# Antibody variants against a sigma factor region 4 domain

Target sequence: MNETTTVANLDELGIVPGNMEKESWLDCLAEGIDDLPVTERLIISLFYYEGLTIQEIALVLEMAEPEVSKIHYDTVLELLKR

Starting Fv: VH: QVQLQESGPGLVKPSETLSLTCTVSGFSVSRSYLHWVRQAPGKGLEWLGVIYGNGKTDYNTPFTSRLTISVDTSKNQFSLKLSSVTAADTAVYYCARTYDNPFDHWGQGTLVTVSS VL: EIVLTQSPDFQSVTPKEKVTITCRASQSIYIFLHWYQQKPDQSPKLLIKHASTLASGIPSRFSGSGSGTDFTLTINSLEAEDAATYYCQQAGTYPPTFGQGTKLEIK

In silico complex, binder last:
């Protein structure tokens, strides 16, 4: 559960702001997830709450792996701006 | 331990079909994105296509009419068939998997020469 | 399809020196750029994923940076075993594509 929402996961995306903490990320996620479009919400939920890998999410949603990666990255950036 | 190993004939005659098999251990082909990539002698890397664990495929555009990638889950193998080969298809052929986006594991490669 | 252009094509380098290799994408690929090392008669080996994250088991003298269209691989004290060809690869869209390669030799 919380392994997929750690700061380490954000580091792998190259989105580590110097002052972003795990607790702040969890707050951003909780505040913004319900407002996301359907596909973005599914990807974020499967990755951070269900603990699926990008490749598993792509299989479940029948999407190309790069497409899921891009949506995940864009959505995380959008959530962090709020 | 994740391993991929290519096998198949190293010599194929022009106009015939190139056929290779990748045997996988340490993970299941049915839960993986599995790719073929080739490298002509002295040249760069060229992606051929991918097969998803559910059997869906995506092929690089130049190969869509000649390439077939398939999976045999009972043998934990996936395969490549490239029809109507020419000398331009001479290359080292790699099988590889992606995990979380990059190609994290590659087979050792097998050279296929297309020659009369 | 996205074209990746590496610089330089070839570099001969003295051991212990710093090496910088660049990769430029024809359009933005965000951070979905990976670096591979290929030694003669071997398969590619993943070095850096997502532009800057060191892959498991890779020495810390390797590092990557960049996003969008301009990316850099750095080797901070070249060792003899680093003689190889280096490739960047984009995974921002299908088809995945590779740079033309940069061959490093040891003087």
């Amino acid at each position: 559960m919380n392994e997929t929402t750690t700061v380490a996961n954000l580091d792998e995306l190259g989105i580590v702001p110097g002052n972003m903490e795990k607790e702040s990320w969890l707050d951003c996620l909780a505040e913004g997830i319900d407002d996301l479009p359907v596909t973005e919400r599914l990807i974020i939920s499967l990755f951070y709450y269900e603990g699926l890998t990008i490749q598993e999410i792509a299989l479940v949603l029948e999407m190309a792996e790069p497409e899921v990666s891009k949506i995940h990255y864009d959505t995380v950036l959008e959530l962090l701006k709020r | 331990q994740v391993q991929l190993q290519e096998s198949g004939p190293g010599l194929v005659k022009p106009s015939e079909t190139l056929s290779l098999t990748c045997t996988v251990s340490g993970f299941s082909v049915s839960r993986s994105y599995l790719h073929w990539v080739r490298q002509a002698p002295g040249k760069g890397l060229e992606w051929l296509g991918v097969i998803y664990g559910n059997g869906k495929t995506d092929y690089n555009t130049p190969f869509t009419s000649r390439l077939t990638i398939s999976v045999d889950t009972s043998k934990n193998q996936f395969s490549l068939k490239l029809s109507s080969v020419t000398a331009a298809d001479t290359a080292v052929y790699y099988c590889a998997r992606t995990y979380d986006n990059p190609f994290d594991h590659w087979g050792q490669g097998t050279l296929v020469t297309v020659s009369s | 399809e996205i074209v990746l252009t590496q610089s330089p094509d070839f570099q001969s380098v003295t051991p212990k020196e710093k090496v910088t290799i660049t990769c430029r994408a024809s359009q933005s690929i965000y951070i979905f750029l990976h670096w591979y090392q290929q030694k003669p008669d071997q398969s590619p080996k993943l070095l850096i994923k997502h532009a800057s994250t060191l892959a498991s088991g890779i020495p810390s003298r390797f590092s990557g940076s960049g996003s969008g269209t301009d990316f850099t691989l750095t080797i901070n004290s070249l060792e003899a075993e680093d003689a190889a060809t280096y490739y960047c690869q984009q995974a921002g869209t299908y088809p995945p594509t590779f740079g033309q390669g940069t061959k490093l030799e040891i003087k």

The target is an RNA polymerase sigma factor 70 region 4 type 2 domain-containing protein from Nitrospinota. The site runs along the mostly helical stretch from T53 to D74 and also takes in E12 and L13.

Binder residues carry VH or VL and are numbered sequentially along each chain; unprefixed residues belong to the target. All binding outcomes are computed from predicted structures, and nothing is measured.

## The rim around E56 and P66

VH R31F replaces an arginine that forms a salt bridge with E56 and a backbone hydrogen bond to Q55. After this mutation, the binder is predicted to bind about as before. The phenylalanine only grazes Q55 and L59, suggesting that the salt bridge is dispensable. The starting Fv remains the working design.

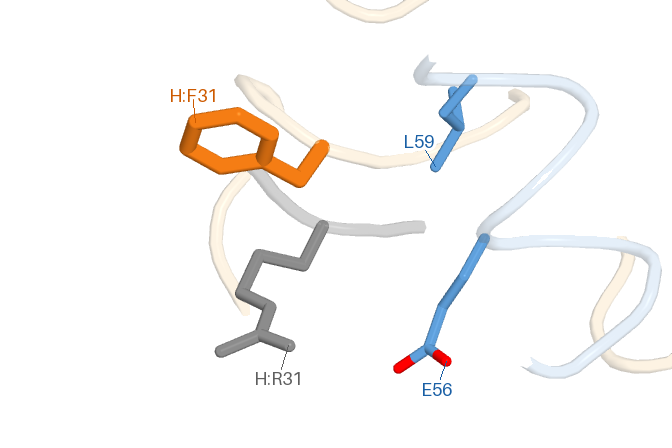
VH R31F beside E56 and L59, with the old side chain gray, the new one orange and target residues blue. The close-ups each come from a single predicted structure, whose polar contacts are dashed; a bond that most other predictions lack is treated as absent in the text.

VL Y94F removes the hydroxyl from a ring resting against A64 and P66. The target is predicted to find this variant a looser partner. No reliable pose emerges, so the hydroxyl seems to matter for reasons the starting contacts do not explain.

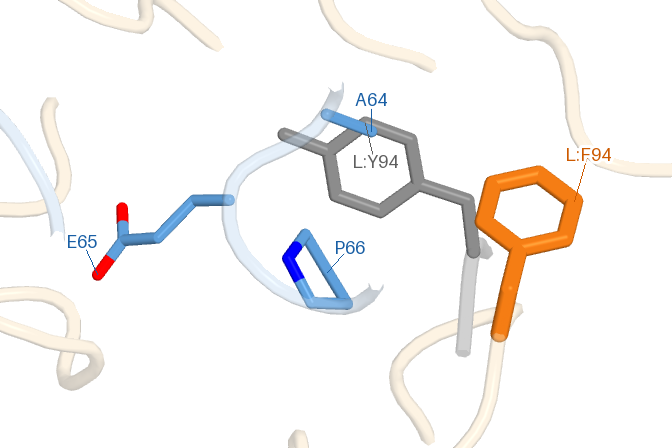
VL Y94F near A64, E65 and P66.

VH T98S/VL T53N/VL G92F changes a hydrogen-bond partner of E65 and two residues that skim D11 and E12, and P66, respectively. With these in place, predicted binding matches the working design. The VH S98 backbone bonds to Q55, VL N53 bonds to the E12 backbone, and VL F92 meets K70. Lost bonds to E65 and S69 may offset these gains.

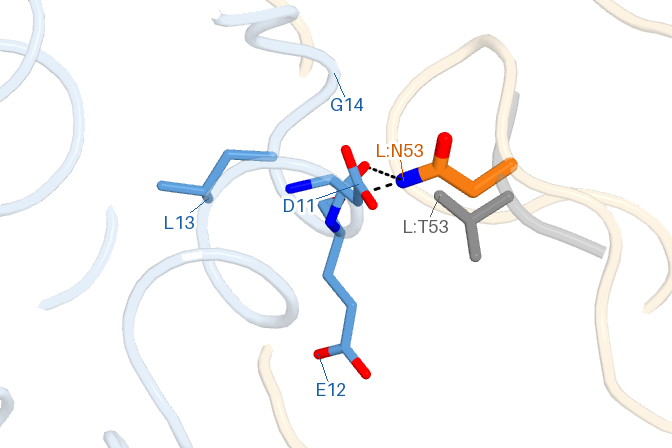
VL T53N near D11, E12, L13 and G14.

## The aromatic contacts and the E12 edge

VH Y33K/VL Y30H replaces two tyrosines. The first lies against Q55, A58, L59 and E65 and hydrogen-bonds to the M63 backbone; the second covers K70 and Y73. Predicted affinity decreases, and the pose is uncertain. Lysine probably cannot reproduce the broad ring contact, though either mutation could contribute.

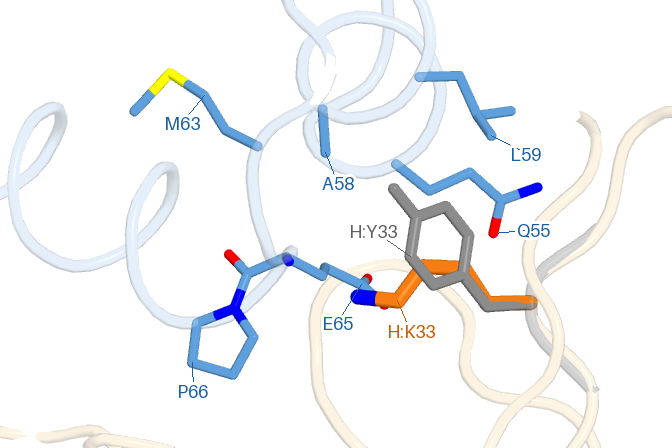
VH Y33K overlaid on the working design's pose, near Q55, A58, L59 and M63.

VH K56N/VL Y94W alters a lysine that brushes E62 and the tyrosine over A64 and P66. From what the model says, the pair likely diminishes binding. No dependable pose shows why, but tryptophan, like phenylalanine, lacks the tyrosine hydroxyl.

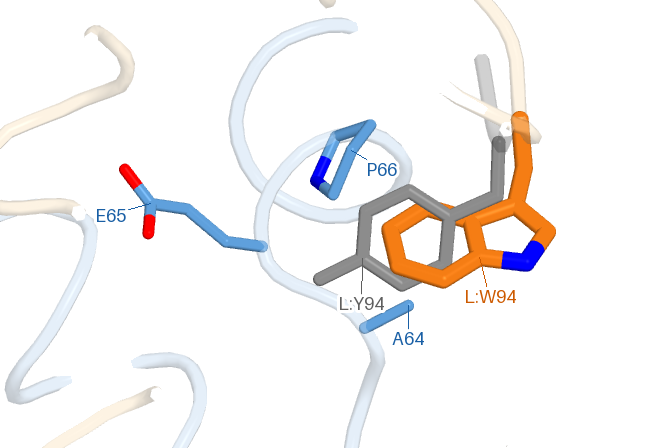
VL Y94W beside A64, E65 and P66.

VH S32P/VH Y52R/VH D100L replaces a serine grazing Q55, a tyrosine skimming L59, M63 and A64, and an aspartate near the like-charged E12. The binder is predicted to bind more loosely afterward, and its placement is unresolved. Any relief of charge repulsion may be outweighed by lost polarity, proline's backbone constraint or the added arginine.

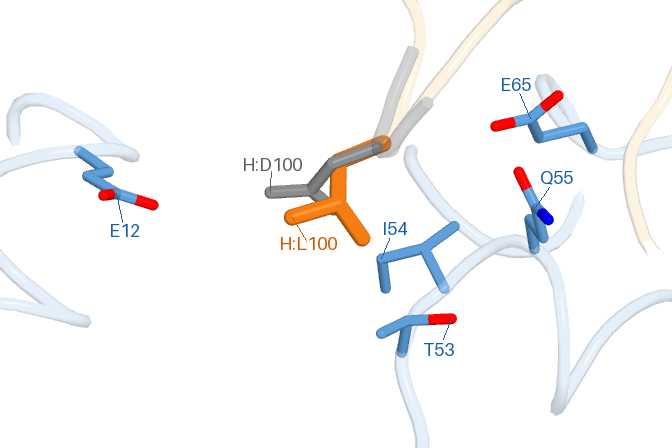
VH D100L overlaid on the working design's pose, near E12, T53, I54 and Q55.

VL T53N, now alone, changes a threonine at the fringe of D11 and E12. The target is expected to find an essentially unchanged partner. Asparagine makes only glancing contact with E12, consistent with a tolerant edge position.

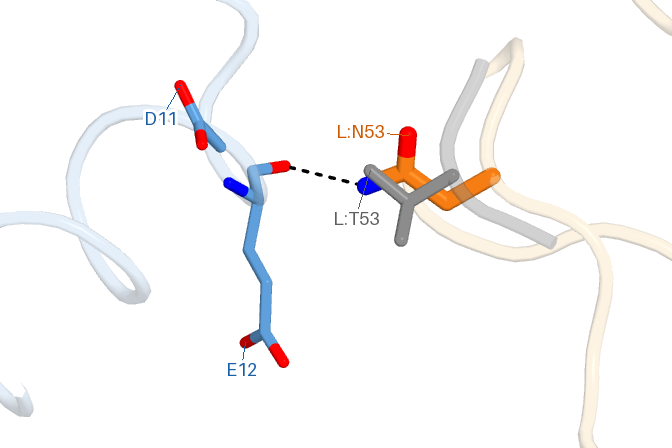
VL T53N beside D11 and E12.

VH Y33K/VL F32Y removes the ring over A58 and L59 again and adds a hydroxyl to the ring against S69, K70 and Y73. With both in place, the binder is predicted to underperform the working design, still the starting Fv. New contacts are uncertain; VH Y33K, shared by two variants predicted to be weaker, is the likelier cause.

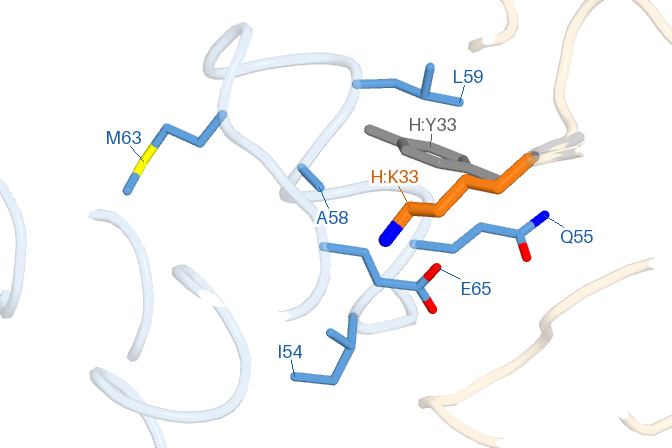
VH Y33K overlaid on the working design's pose, near I54, A58, L59 and E65.

## CDR-H3, CDR-L3 and their neighbors

VH D100E/VL G92F lengthens the acid near E12 and puts a ring where glycine grazes P66. Predicted affinity increases greatly, and this becomes the working design. VH E100 hydrogen-bonds to T53 and the backbone of I54 and Q55, while VL F92 lies against K70. The extra methylene plausibly brings the carboxylate within reach of amides exposed at the start of a helix. VL G92F appeared earlier in a neutral variant, which points toward the glutamate, but neither mutation is tested alone.

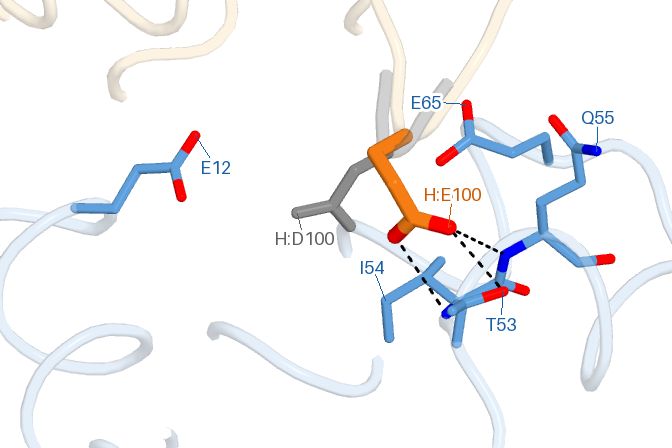
VH D100E among E12, T53, I54, Q55 and E65.

VH Y33G/VH Y52F/VH N101S strips away the tyrosine now bonded to the A58 and M63 backbones, alters a ring against M63, and shortens a hydrogen-bond partner of E65. The model suggests sharply diminished binding, with no settled pose. Glycine probably leaves a gap over the helix, and serine may fall short of E65.

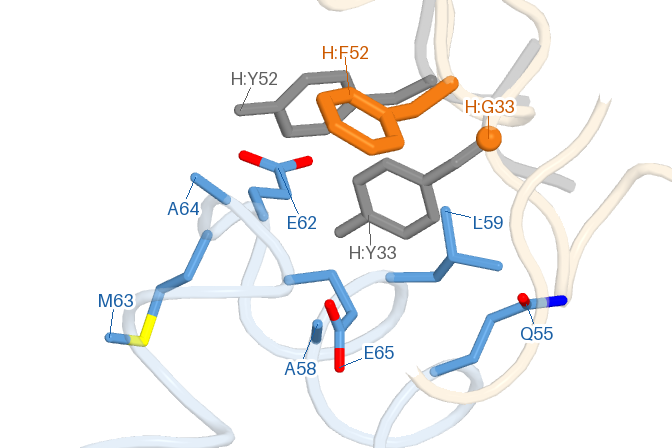
VH Y33G/VH Y52F overlaid on the working design's pose, near A58, L59, M63 and E65.

VL P96Y replaces a proline with no consistent target contact. After this mutation, the binder is predicted to bind tighter, and the tyrosine is carried forward. Its ring settles against P66, probably filling unused space. Nearby hydrogen bonds rearrange: VH T98 gains bonds to Q55 and E65, while VH E100 loses those to T53 and Q55, and VH N101 its bond to E65.

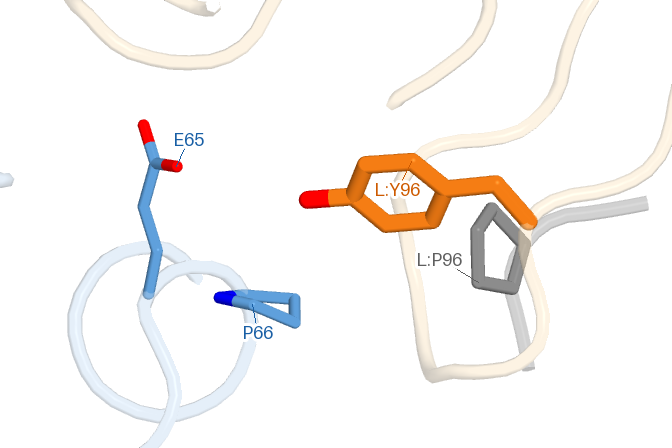
VL P96Y beside E65 and P66.

VH E100L/VH N101R replaces the glutamate bonded to the I54 backbone and the asparagine bonded to S69. The target is predicted to find this a far looser partner. The pose is unreliable, but leucine's side chain cannot hydrogen-bond, and arginine may be too bulky here.

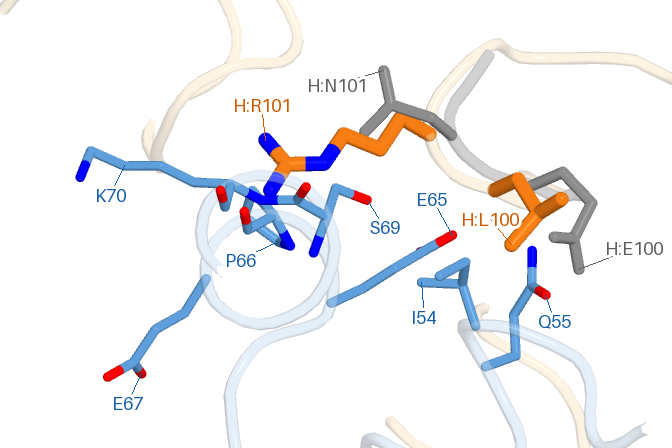
VH E100L/VH N101R overlaid on the working design's pose, near I54, Q55, E65 and S69.

VH Y52S/VH E100N/VL T53S changes a ring now against L59, the glutamate on T53 and I54, and a threonine bonded to the E12 backbone. With these in place, the binder is predicted to outbind the working design, and all three are kept. VH N100 retains the I54 backbone bond, contacts E12, T53 and I54, and bonds to Q55 through its own backbone. Both serines make little contact, while VH H35 gains a bond to E65 and VL H50 one to the L13 backbone. A neutral amide may preserve hydrogen bonding without repelling E12, though the serines could share the credit.

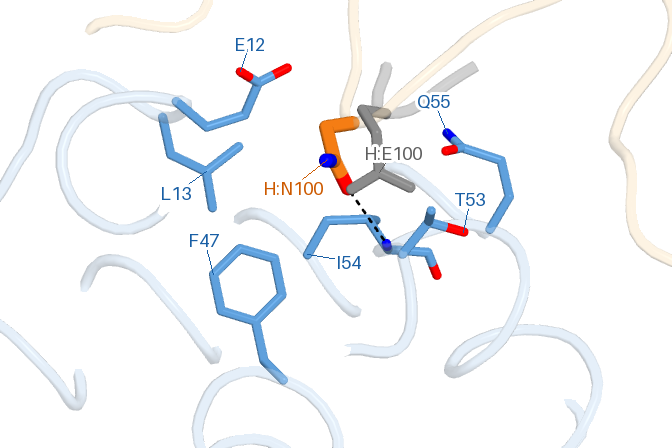
VH E100N among E12, L13, F47, T53, I54 and Q55.

## The helix faces at L59 and Y73

VH Y33I/VL A91I replaces the tyrosine spanning Q55, A58, L59 and E65, and an alanine brushing P66. Predicted affinity decreases. VH I33 keeps part of that surface but loses A58 and the M63 backbone bond, and VL I91 still only skims P66. Bonds from VH H35 and VL Y94 to E65, and from VL H50 to E12, also disappear, suggesting a wider loosening.

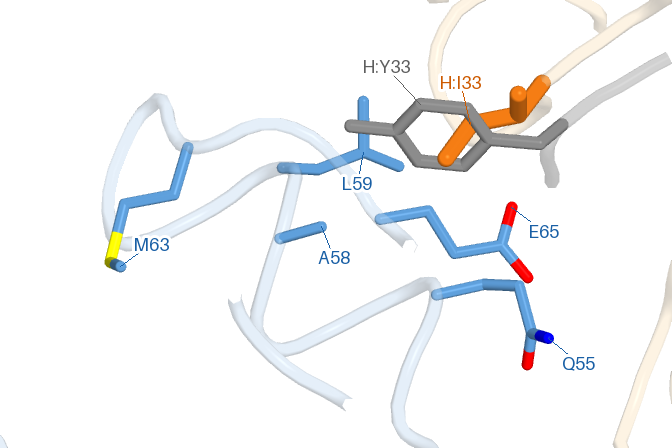
VH Y33I near Q55, A58, L59, M63 and E65.

VH R31P/VH Y33H/VL Y30F alters the arginine against E56, the tyrosine bonded to M63, and the tyrosine that bonds to K70 and covers Y73. According to the model, binding likely falls steeply, and no clear pose remains. Histidine may be too short to reach M63, and proline may distort CDR-H1.

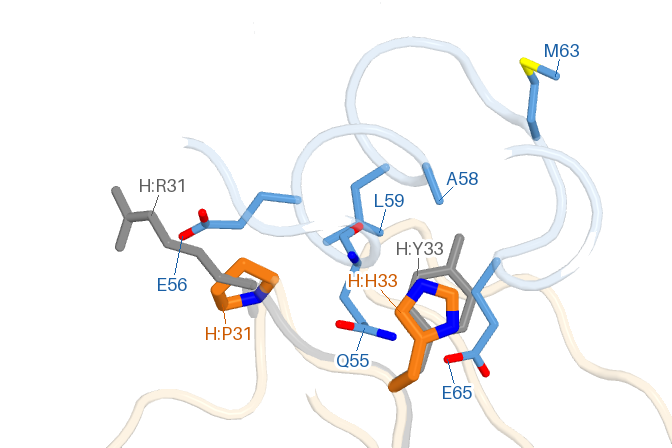
VH Y33H/VH R31P overlaid on the working design's pose, near Q55, E56, L59 and M63.

VL Y30H/VL T93S changes that same tyrosine on K70 and Y73, plus a threonine grazing P66. The binder is expected to bind about as before, and the working design stays. Histidine keeps the Y73 contact without K70, so the K70 bond seems optional. This also points to VH Y33K as the liability in its earlier pairing with VL Y30H.

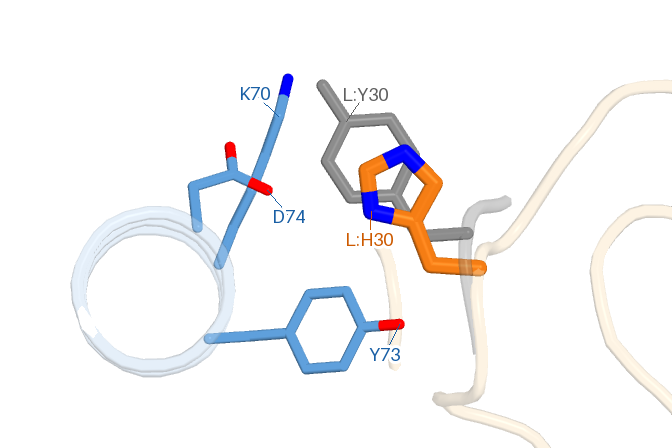
VL Y30H beside K70, Y73 and D74.

VH R31S/VL Y94F shortens the arginine against E56 and removes the hydroxyl from a tyrosine that now bonds to E65 and rests on E65 and P66. The target is expected to find a much looser partner. The variant has no trustworthy pose, but VL Y94F weakens predicted binding alone, making the missing hydroxyl the likelier cause.

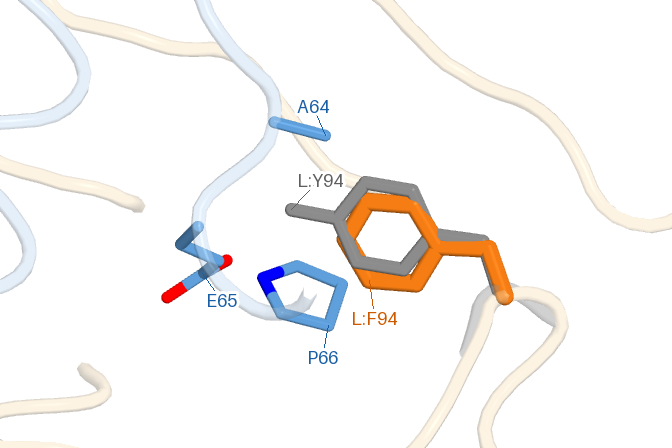
VL Y94F overlaid on the working design's pose, near A64, E65 and P66.

## The whole interface

The best design carries VH Y52S/VH D100N/VL T53S/VL G92F/VL P96Y. It is predicted to bind far better than the start, with a confidently modelled interface.

Final Fv: VH: QVQLQESGPGLVKPSETLSLTCTVSGFSVSRSYLHWVRQAPGKGLEWLGVISGNGKTDYNTPFTSRLTISVDTSKNQFSLKLSSVTAADTAVYYCARTYNNPFDHWGQGTLVTVSS VL: EIVLTQSPDFQSVTPKEKVTITCRASQSIYIFLHWYQQKPDQSPKLLIKHASSLASGIPSRFSGSGSGTDFTLTINSLEAEDAATYYCQQAFTYPYTFGQGTKLEIK

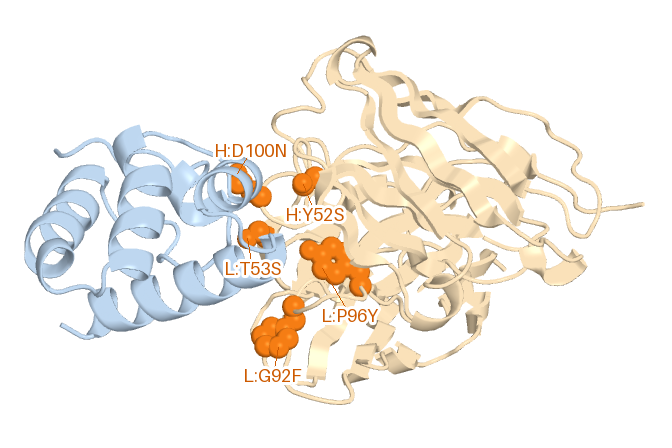
The final complex, with the target pale blue, the binder pale orange and side chains that differ from the start as orange spheres.

The predictions favor tyrosine at VH 33, covering A58 and L59 while bonding to the M63 backbone, and at VL 94, which joins VH H35 and VH T98 in hydrogen-bonding to E65. At VH 100 they favor a polar side chain that reaches the I54 backbone, with neutral asparagine in the best design, next to VH N101 bonded to S69. Aromatic rings suit the neighboring helix: VL Y96 on P66, VL F92 on K70, and VL Y30 and VL F32 across K70 and Y73. VL K49 and VL H50 hold the E12 edge through a salt bridge and bonds to the target backbone.

VH 31, VL 30 and VL 53 tolerate some variation. The predictions argue against losing the VL Y94 hydroxyl and, on evidence from combined mutations only, against replacing VH Y33 or VH N101, placing leucine at VH 100, or introducing proline into CDR-H1.